A nanobody against a Streptomyces GNAT-family acetyltransferase

The target is a GNAT-family acetyltransferase from Streptomyces: MVTEYGPARCPELGAIGMVLVAERHARRGIGRRLMRHVVTEMGPTPLTLHATPYGLPLYEELGFKVTGRAEMVRGHFTVGGPDPAVSTRPATAEDLTAILRLDEEVFGTDRTHILTRLPAFADQLRVAEENDRIIGYAAAWPNMDNHVVGPLIARDTQTAKALIASLAAHTDRPLRTDIDVRHEELLAWVKERGLKSVAFNAVMTYGISELPGDWTRRYAPLTVAAG

The starting nanobody, numbered sequentially rather than by an antibody scheme, is: EVQLVESGGGLVEAGGSLRLSCVASGLTIRFFDLAWFRQVPGQEREFVSHITYNGRSTYYADSVKGRFTISRDNAKNAMYLQMNELKPDDTAVYYCAALLGSGAEIPDPDEANFWGQGTQVTVSS

Computed backbone of the complex, before any changes:
Amino acid sequence: MVTEYGPARCPELGAIGMVLVAERHARRGIGRRLMRHVVTEMGPTPLTLHATPYGLPLYEELGFKVTGRAEMVRGHFTVGGPDPAVSTRPATAEDLTAILRLDEEVFGTDRTHILTRLPAFADQLRVAEENDRIIGYAAAWPNMDNHVVGPLIARDTQTAKALIASLAAHTDRPLRTDIDVRHEELLAWVKERGLKSVAFNAVMTYGISELPGDWTRRYAPLTVAAG
Amino acid sequence: EVQLVESGGGLVEAGGSLRLSCVASGLTIRFFDLAWFRQVPGQEREFVSHITYNGRSTYYADSVKGRFTISRDNAKNAMYLQMNELKPDDTAVYYCAALLGSGAEIPDPDEANFWGQGTQVTVSS
């Protein structure tokens, strides 16, 4: 499955997912053929994926390069210590334009066609505000027995913490999220609040030297399959 | 193509020192944990040392603790192993490895995503 971003006539980025779910330990040849087909079908469109340790050598052979690392953390979030002084609230329909604009600025390409679906499958969509401006947003959506936090877009780490704490306060489920490891402070903070490391994945790209946009404000993907 | 290339091995007298280097190409090491393993012919690869991707934690096998120091230099795309107070029991082929890891302090060799070709260290008595 490939999720395309940017103008509909001229996709700027493709995110590859779900192919890894169909792979079995002894069936790497099928995965190689599928991936070669996807790369061919996408032509000049740059691609990205999250690689497990198992899949990483295959994607490297196909010309993908490691440009990042994500740490999956999971657990029951516990409230503790001083909260960041950042105001958060549920998003309203009036916030959508501002959310989409912020997301494009941070992600580096237009994700409108997937982000407008968030209200249909997310249990929560929350914004962080400062001086009547949206400085971050995050969603929580059900997956198995977890609530997955994604996307998490925030001006800074204090805003990211406020959004996670706000989402956690409105669910009894364990949280799960995939955090770019360069966000060391956020990772340490969520671990202090009960989340535990469960996996590491490589962020890989093909046809582009790194993901577009501003990684310093991109804390967690919508999903590892969608970016 | 990813390559990890070890250097700095050789013959050294007991009590001496060596500095091993591992230089990566086709891969930026800043997103990987790095480790040294060693192998004596006929035996399994043995863990020596591990440094996390961010360089904040280092781990050592008990047999080398206090004598060996692992370090990394992301700007040079390289990892190092300073080996002091070498003993004949340190004689082995030394391999560098890059891995995403599981969060374990002592990675299993099966967790390595990329391996170097090895460099021989021989310690004479």

All structures and binding effects described here are predicted by computation, not measured in a laboratory.

The first mutant combines Phe31→Trp in the binder's CDR1 with Leu99→Ile in CDR3. All told, it is predicted to bind more strongly than the starting design. Trp31 keeps phenylalanine's contacts with target Val66 through Arg69 and Arg182, including a backbone hydrogen bond to Arg69, and its larger ring also reaches Val181. Binder residue 99 only grazes target Arg69 in either form, while binder Leu100 loses contact with target Leu56. The broader ring is the likelier source of the gain, though neither edit is tested alone. This mutant becomes the current lead.

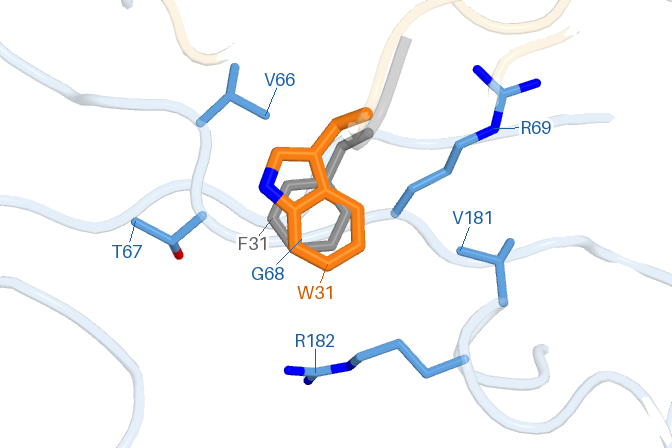
Phe31→Trp, with the old side chain in gray, the new one in orange, and target Val66 through Arg69, Val181 and Arg182 in blue. Here and below, any dashes link polar atoms that lie close in one sampled model; a bond that most other predictions lack is treated as absent in the text.

Leu100→Pro alters the binder's CDR3. The modeled complex suggests that it greatly loosens binding relative to the current lead. Leucine lies against target Pro53, Arg69, Phe200, Asn201 and Ala202. Proline touches target Pro53 and Leu56 and has a backbone hydrogen bond to Arg69, but gives up the strand from Phe200 to Ala202. Its compact ring probably cannot span the site, and may also constrain the loop. Leu100 stays.

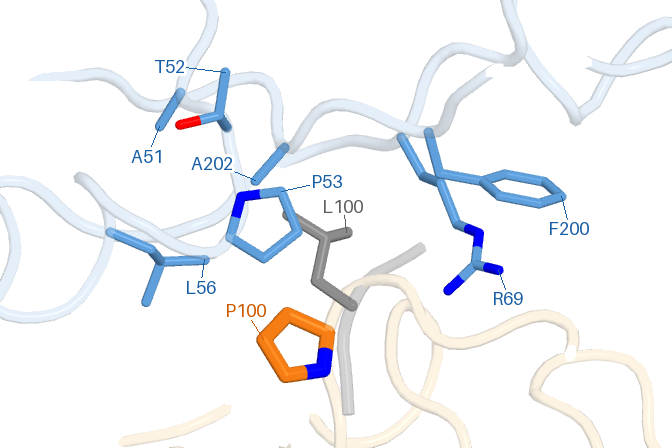
Leu100→Pro among target residues including Pro53, Leu56, Arg69, Phe200 and Ala202.

At the same binder position, the next mutant carries Leu100→Trp. Checked in silico, it looks like a downgrade. Tryptophan keeps leucine's partners, adds target Leu56 and Val66, and makes hydrogen bonds with Arg69 and the Phe200 backbone. Binder Tyr53 also gains contact with target Phe200. However, binder Asp33 loses its salt bridge to target Arg69, binder Asn113 its hydrogen bond to target Pro53, and binder Phe32 its contact with target Leu56. The bulky ring seems to fit at its neighbors' expense, and the edit is dropped.

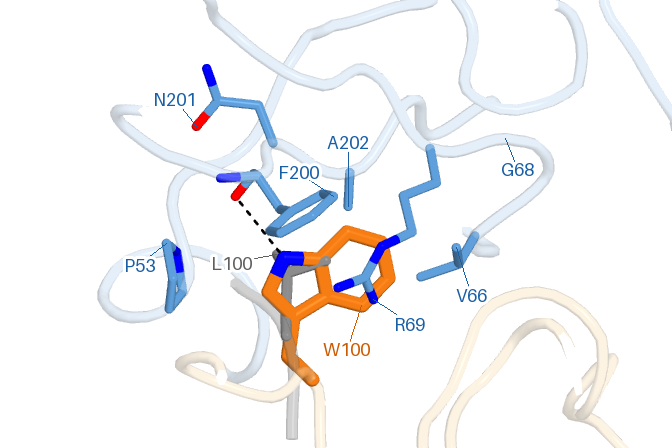
Leu100→Trp with target Pro53, Val66, Arg69 and Phe200 through Ala202.

Gly103→Leu adds a side chain farther along CDR3. For this binder, the edit is predicted to help binding. Glycine has no lasting partner on the target, whereas leucine rests against target Ser197, Val198 and Phe200, plausibly burying nonpolar strand surface that had gone unused. In addition, binder Tyr53 gains a hydrogen bond to the backbone of target Val181, and binder Leu100 regains target Leu56. Leu103 joins the current lead.

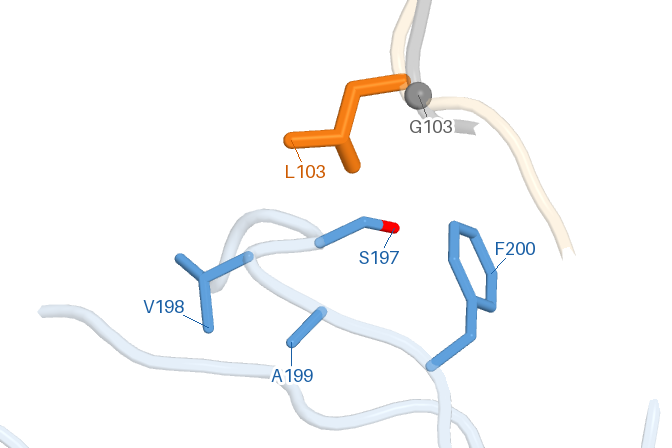
Gly103→Leu beside target Ser197, Val198, Ala199 and Phe200.

Trp31→Tyr and Asp33→Glu come together in CDR1. With both present, the binder's hold on the target is expected to loosen sharply. Tyr31 still lies along target Val66 through Arg69 and adds a hydrogen bond to the Thr67 backbone, but no longer reaches Val181 or Arg182. Glu33 preserves the salt bridge to target Arg69 with a side chain one carbon longer. Reduced ring coverage, a less comfortable salt bridge, or both could be responsible. The current lead keeps Trp31 and Asp33.

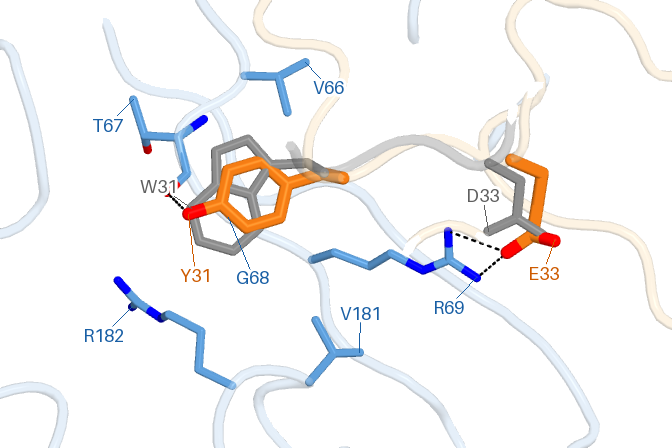
Trp31→Tyr and Asp33→Glu with target Val66 through Arg69, Val181 and Arg182.

Another mutant pairs Tyr53→Ile in the binder's CDR2 with Ile99→Val in CDR3. Overall, it is computed to bind more weakly than the current lead. Tyrosine contacts target Arg69 and Val181 and hydrogen-bonds to the latter's backbone, while isoleucine retains only the Arg69 contact. Binder residue 99 remains at the fringe of target Arg69. The shorter reach at position 53 is a reasonable explanation, although an effect of valine on CDR3 cannot be excluded. Neither edit is kept.

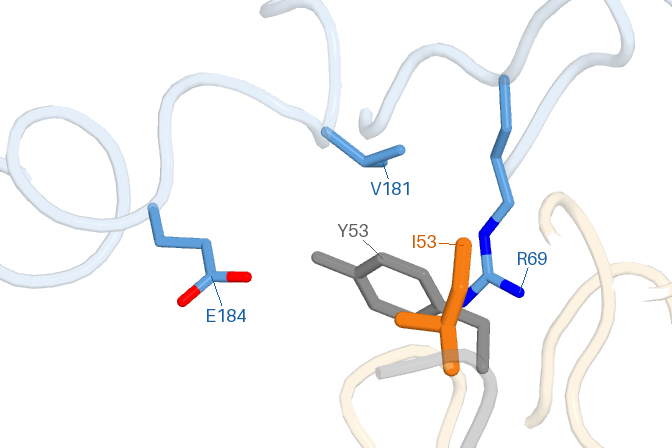
Tyr53→Ile near target Arg69, Val181 and Glu184.

Tyr53→Leu and Leu103→Asn change the same two binder loops. Modeling suggests that the pair loosens binding compared with the current lead. Leu53 still touches target Arg69 and Val181 but lacks tyrosine's hydrogen bond. Asn103 exchanges leucine's contacts along target Ser197, Val198 and Phe200 for a hydrogen bond to Ser197. A small amide is probably a poor cover for this largely nonpolar patch, but the loss cannot be assigned to either edit alone. Both are set aside.

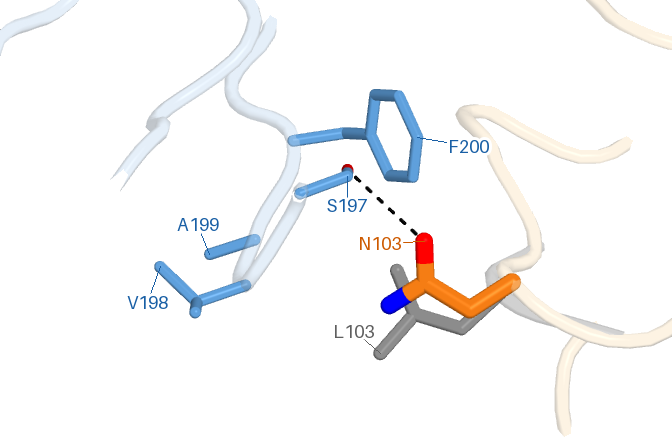
Leu103→Asn alongside target Ser197 through Phe200.

Asn113→Ile lies near the end of the binder's CDR3. Evaluated computationally, it looks like an upgrade. Asparagine donates a hydrogen bond to the backbone of target Pro53, whereas isoleucine settles against Pro53, Leu56 and Pro57. These target residues form a nonpolar helical surface, and covering it is plausibly worth more than a hydrogen bond for which water competes. Ile113 is carried forward in the current lead.

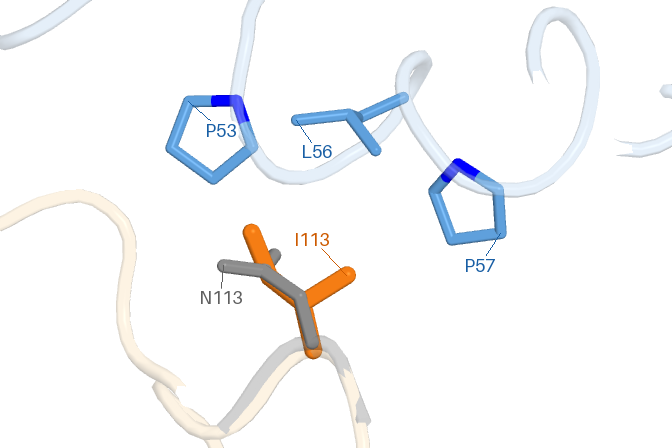
Asn113→Ile with target Pro53, Leu56 and Pro57.

Ile113→Leu moves the branch point of that side chain. For this binder, the edit is predicted to be neutral. Leucine keeps target Pro53 and Leu56 but loses Pro57, which suggests that nonpolar coverage of the first two matters more than the exact shape providing it. The current lead retains isoleucine.

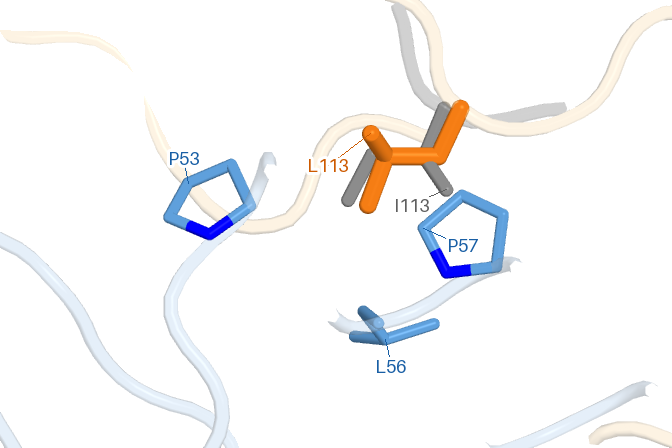
Ile113→Leu beside target Pro53, Leu56 and Pro57.

Thr28→Phe puts an aromatic ring into CDR1. With it in place, the binder's grip is expected to stay about the same. Threonine only brushes target Val66, and phenylalanine finds no consistent partner, so its extra nonpolar surface apparently goes unused. A hydrogen bond appears between binder Asn54 and target Glu184 without evident benefit. The edit is not adopted.

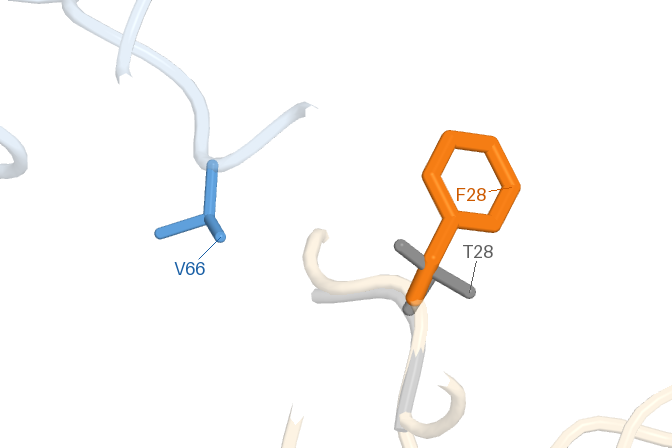
Thr28→Phe shown with target Val66.

Tyr53→Trp enlarges an aromatic side chain in the binder's CDR2. On balance, this mutant is predicted to bind much like the current lead. Tryptophan keeps target Arg69 and Val181 and extends to Arg182, but forfeits the hydrogen bond to the Val181 backbone. Binder Asn54 again gains a hydrogen bond to target Glu184. The gains and the loss may roughly cancel, and Tyr53 stays.

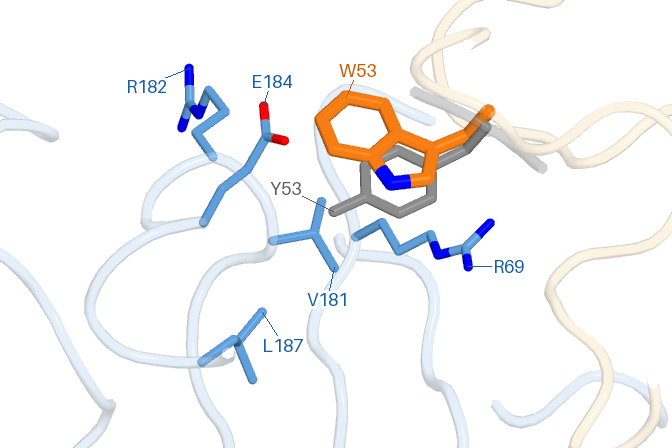
Tyr53→Trp among target Arg69, Val181, Arg182, Glu184 and Leu187.

Leu27→Tyr falls in the binder's CDR1. The modeled complex points to looser binding than in the current lead. Leucine makes only glancing contact with target Val66, and tyrosine has no persistent contact, so the interface does little to explain the result. Leucine may instead help shape the loop that presents binder Trp31. It is retained.

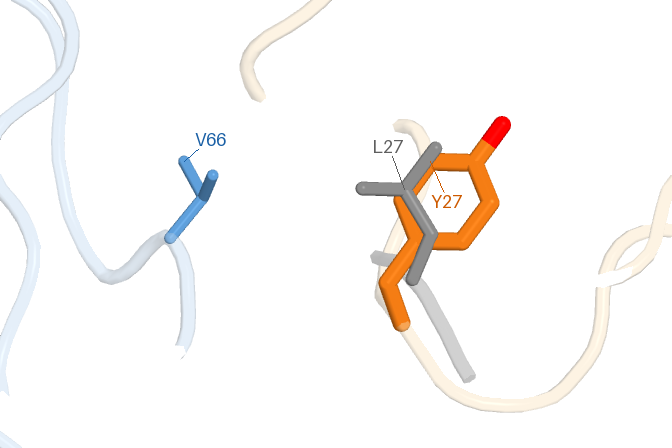
Leu27→Tyr shown with target Val66.

Thr28→Met gives the neighboring binder position a longer, flexible side chain. In silico, it looks like a wash. Threonine's faint contact with target Val66 disappears, and methionine establishes nothing in its place. As with phenylalanine, the result suggests a tolerant position at the rim of the interface. The current lead is unchanged.

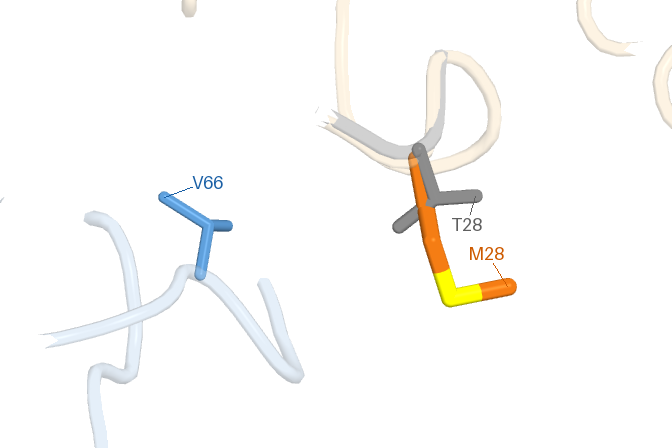
Thr28→Met shown with target Val66.

Arg56→Lys exchanges one basic residue for another in CDR2. For this binder, the edit has essentially no computed effect on binding. Both side chains form a salt bridge with target Glu184, so a positive charge appears to serve whether it comes from a guanidinium or an ammonium group. The binder keeps Arg56.

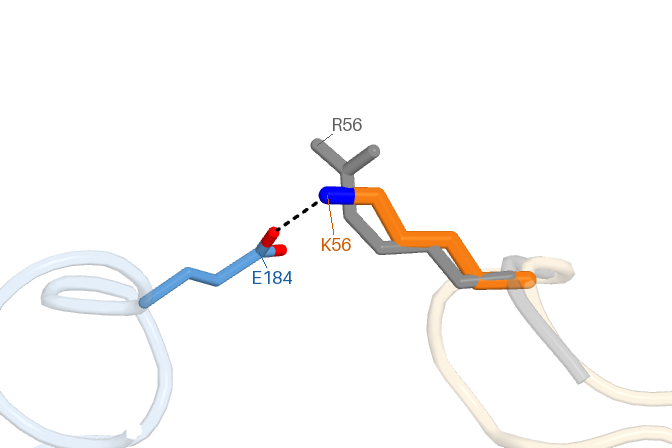
Arg56→Lys with target Glu184.

A further mutant combines Tyr53→Glu with Arg56→Lys in CDR2. With both edits present, the binder's hold is predicted to remain much as it is. Glu53 still contacts target Arg69 and Val181, and it gains a salt bridge to Arg69 while losing the hydrogen bond to Val181. It also brings its negative charge close to target Glu184, which pairs with binder Lys56 and gains a hydrogen bond from binder Asn54. The new attractions may be offset by this repulsion and the lost bond. Neither edit is carried forward.

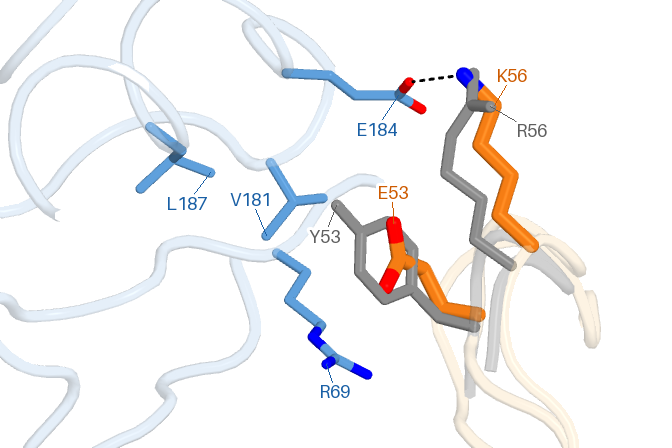
Tyr53→Glu and Arg56→Lys with target Arg69, Val181, Glu184 and Leu187.

The best design overall carries Phe31→Trp, Leu99→Ile, Gly103→Leu and Asn113→Ile. It is predicted to bind far better than the starting nanobody, and its interface is modeled with confidence. Its sequence is: EVQLVESGGGLVEAGGSLRLSCVASGLTIRWFDLAWFRQVPGQEREFVSHITYNGRSTYYADSVKGRFTISRDNAKNAMYLQMNELKPDDTAVYYCAAILGSLAEIPDPDEAIFWGQGTQVTVSS

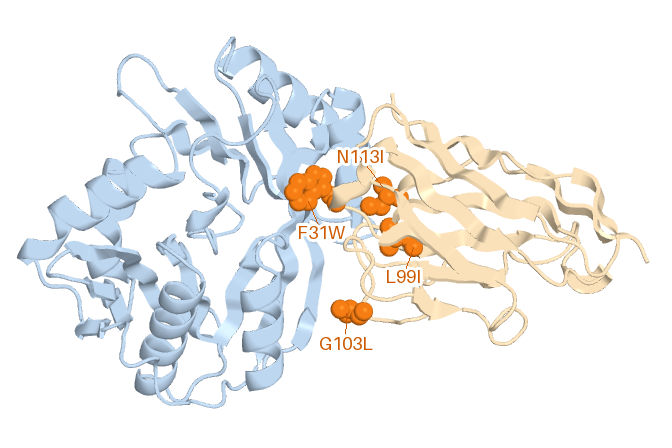
The whole final complex, with the target in pale blue, the binder in pale orange, and side chains that differ from the start as orange spheres.

Against this target, the predictions favor well-fitted nonpolar side chains around a set of polar contacts to target Arg69. At binder position 31 they favor tryptophan, which reaches from the target's Val66 to Arg69 strand across to Val181 and Arg182, although this position is only ever edited alongside another. In CDR3, they favor leucine at 100 to span target Pro53 and the Phe200 to Ala202 strand, leucine at 103 to cover target Val198 and Phe200, and isoleucine or leucine at 113 for target Pro53 and Leu56. Binder Phe32 and Phe114 also meet target Leu56, and binder Val2 meets target Glu60, but these are never varied.

The favored charge pattern pairs binder Asp33 with target Arg69, and arginine or lysine at binder position 56 with target Glu184. Binder position 53 accepts tyrosine, tryptophan or, alongside Lys56, glutamate, while added bulk at 28 brings no predicted gain. The predictions argue against proline or tryptophan at binder position 100 and tyrosine at 27. They also disfavor Tyr31 with Glu33, Ile53 with Val99, and Leu53 with Asn103, each judged only as a pair. Extra bulk appears useful where it covers free nonpolar target surface while leaving the binder's other interactions intact.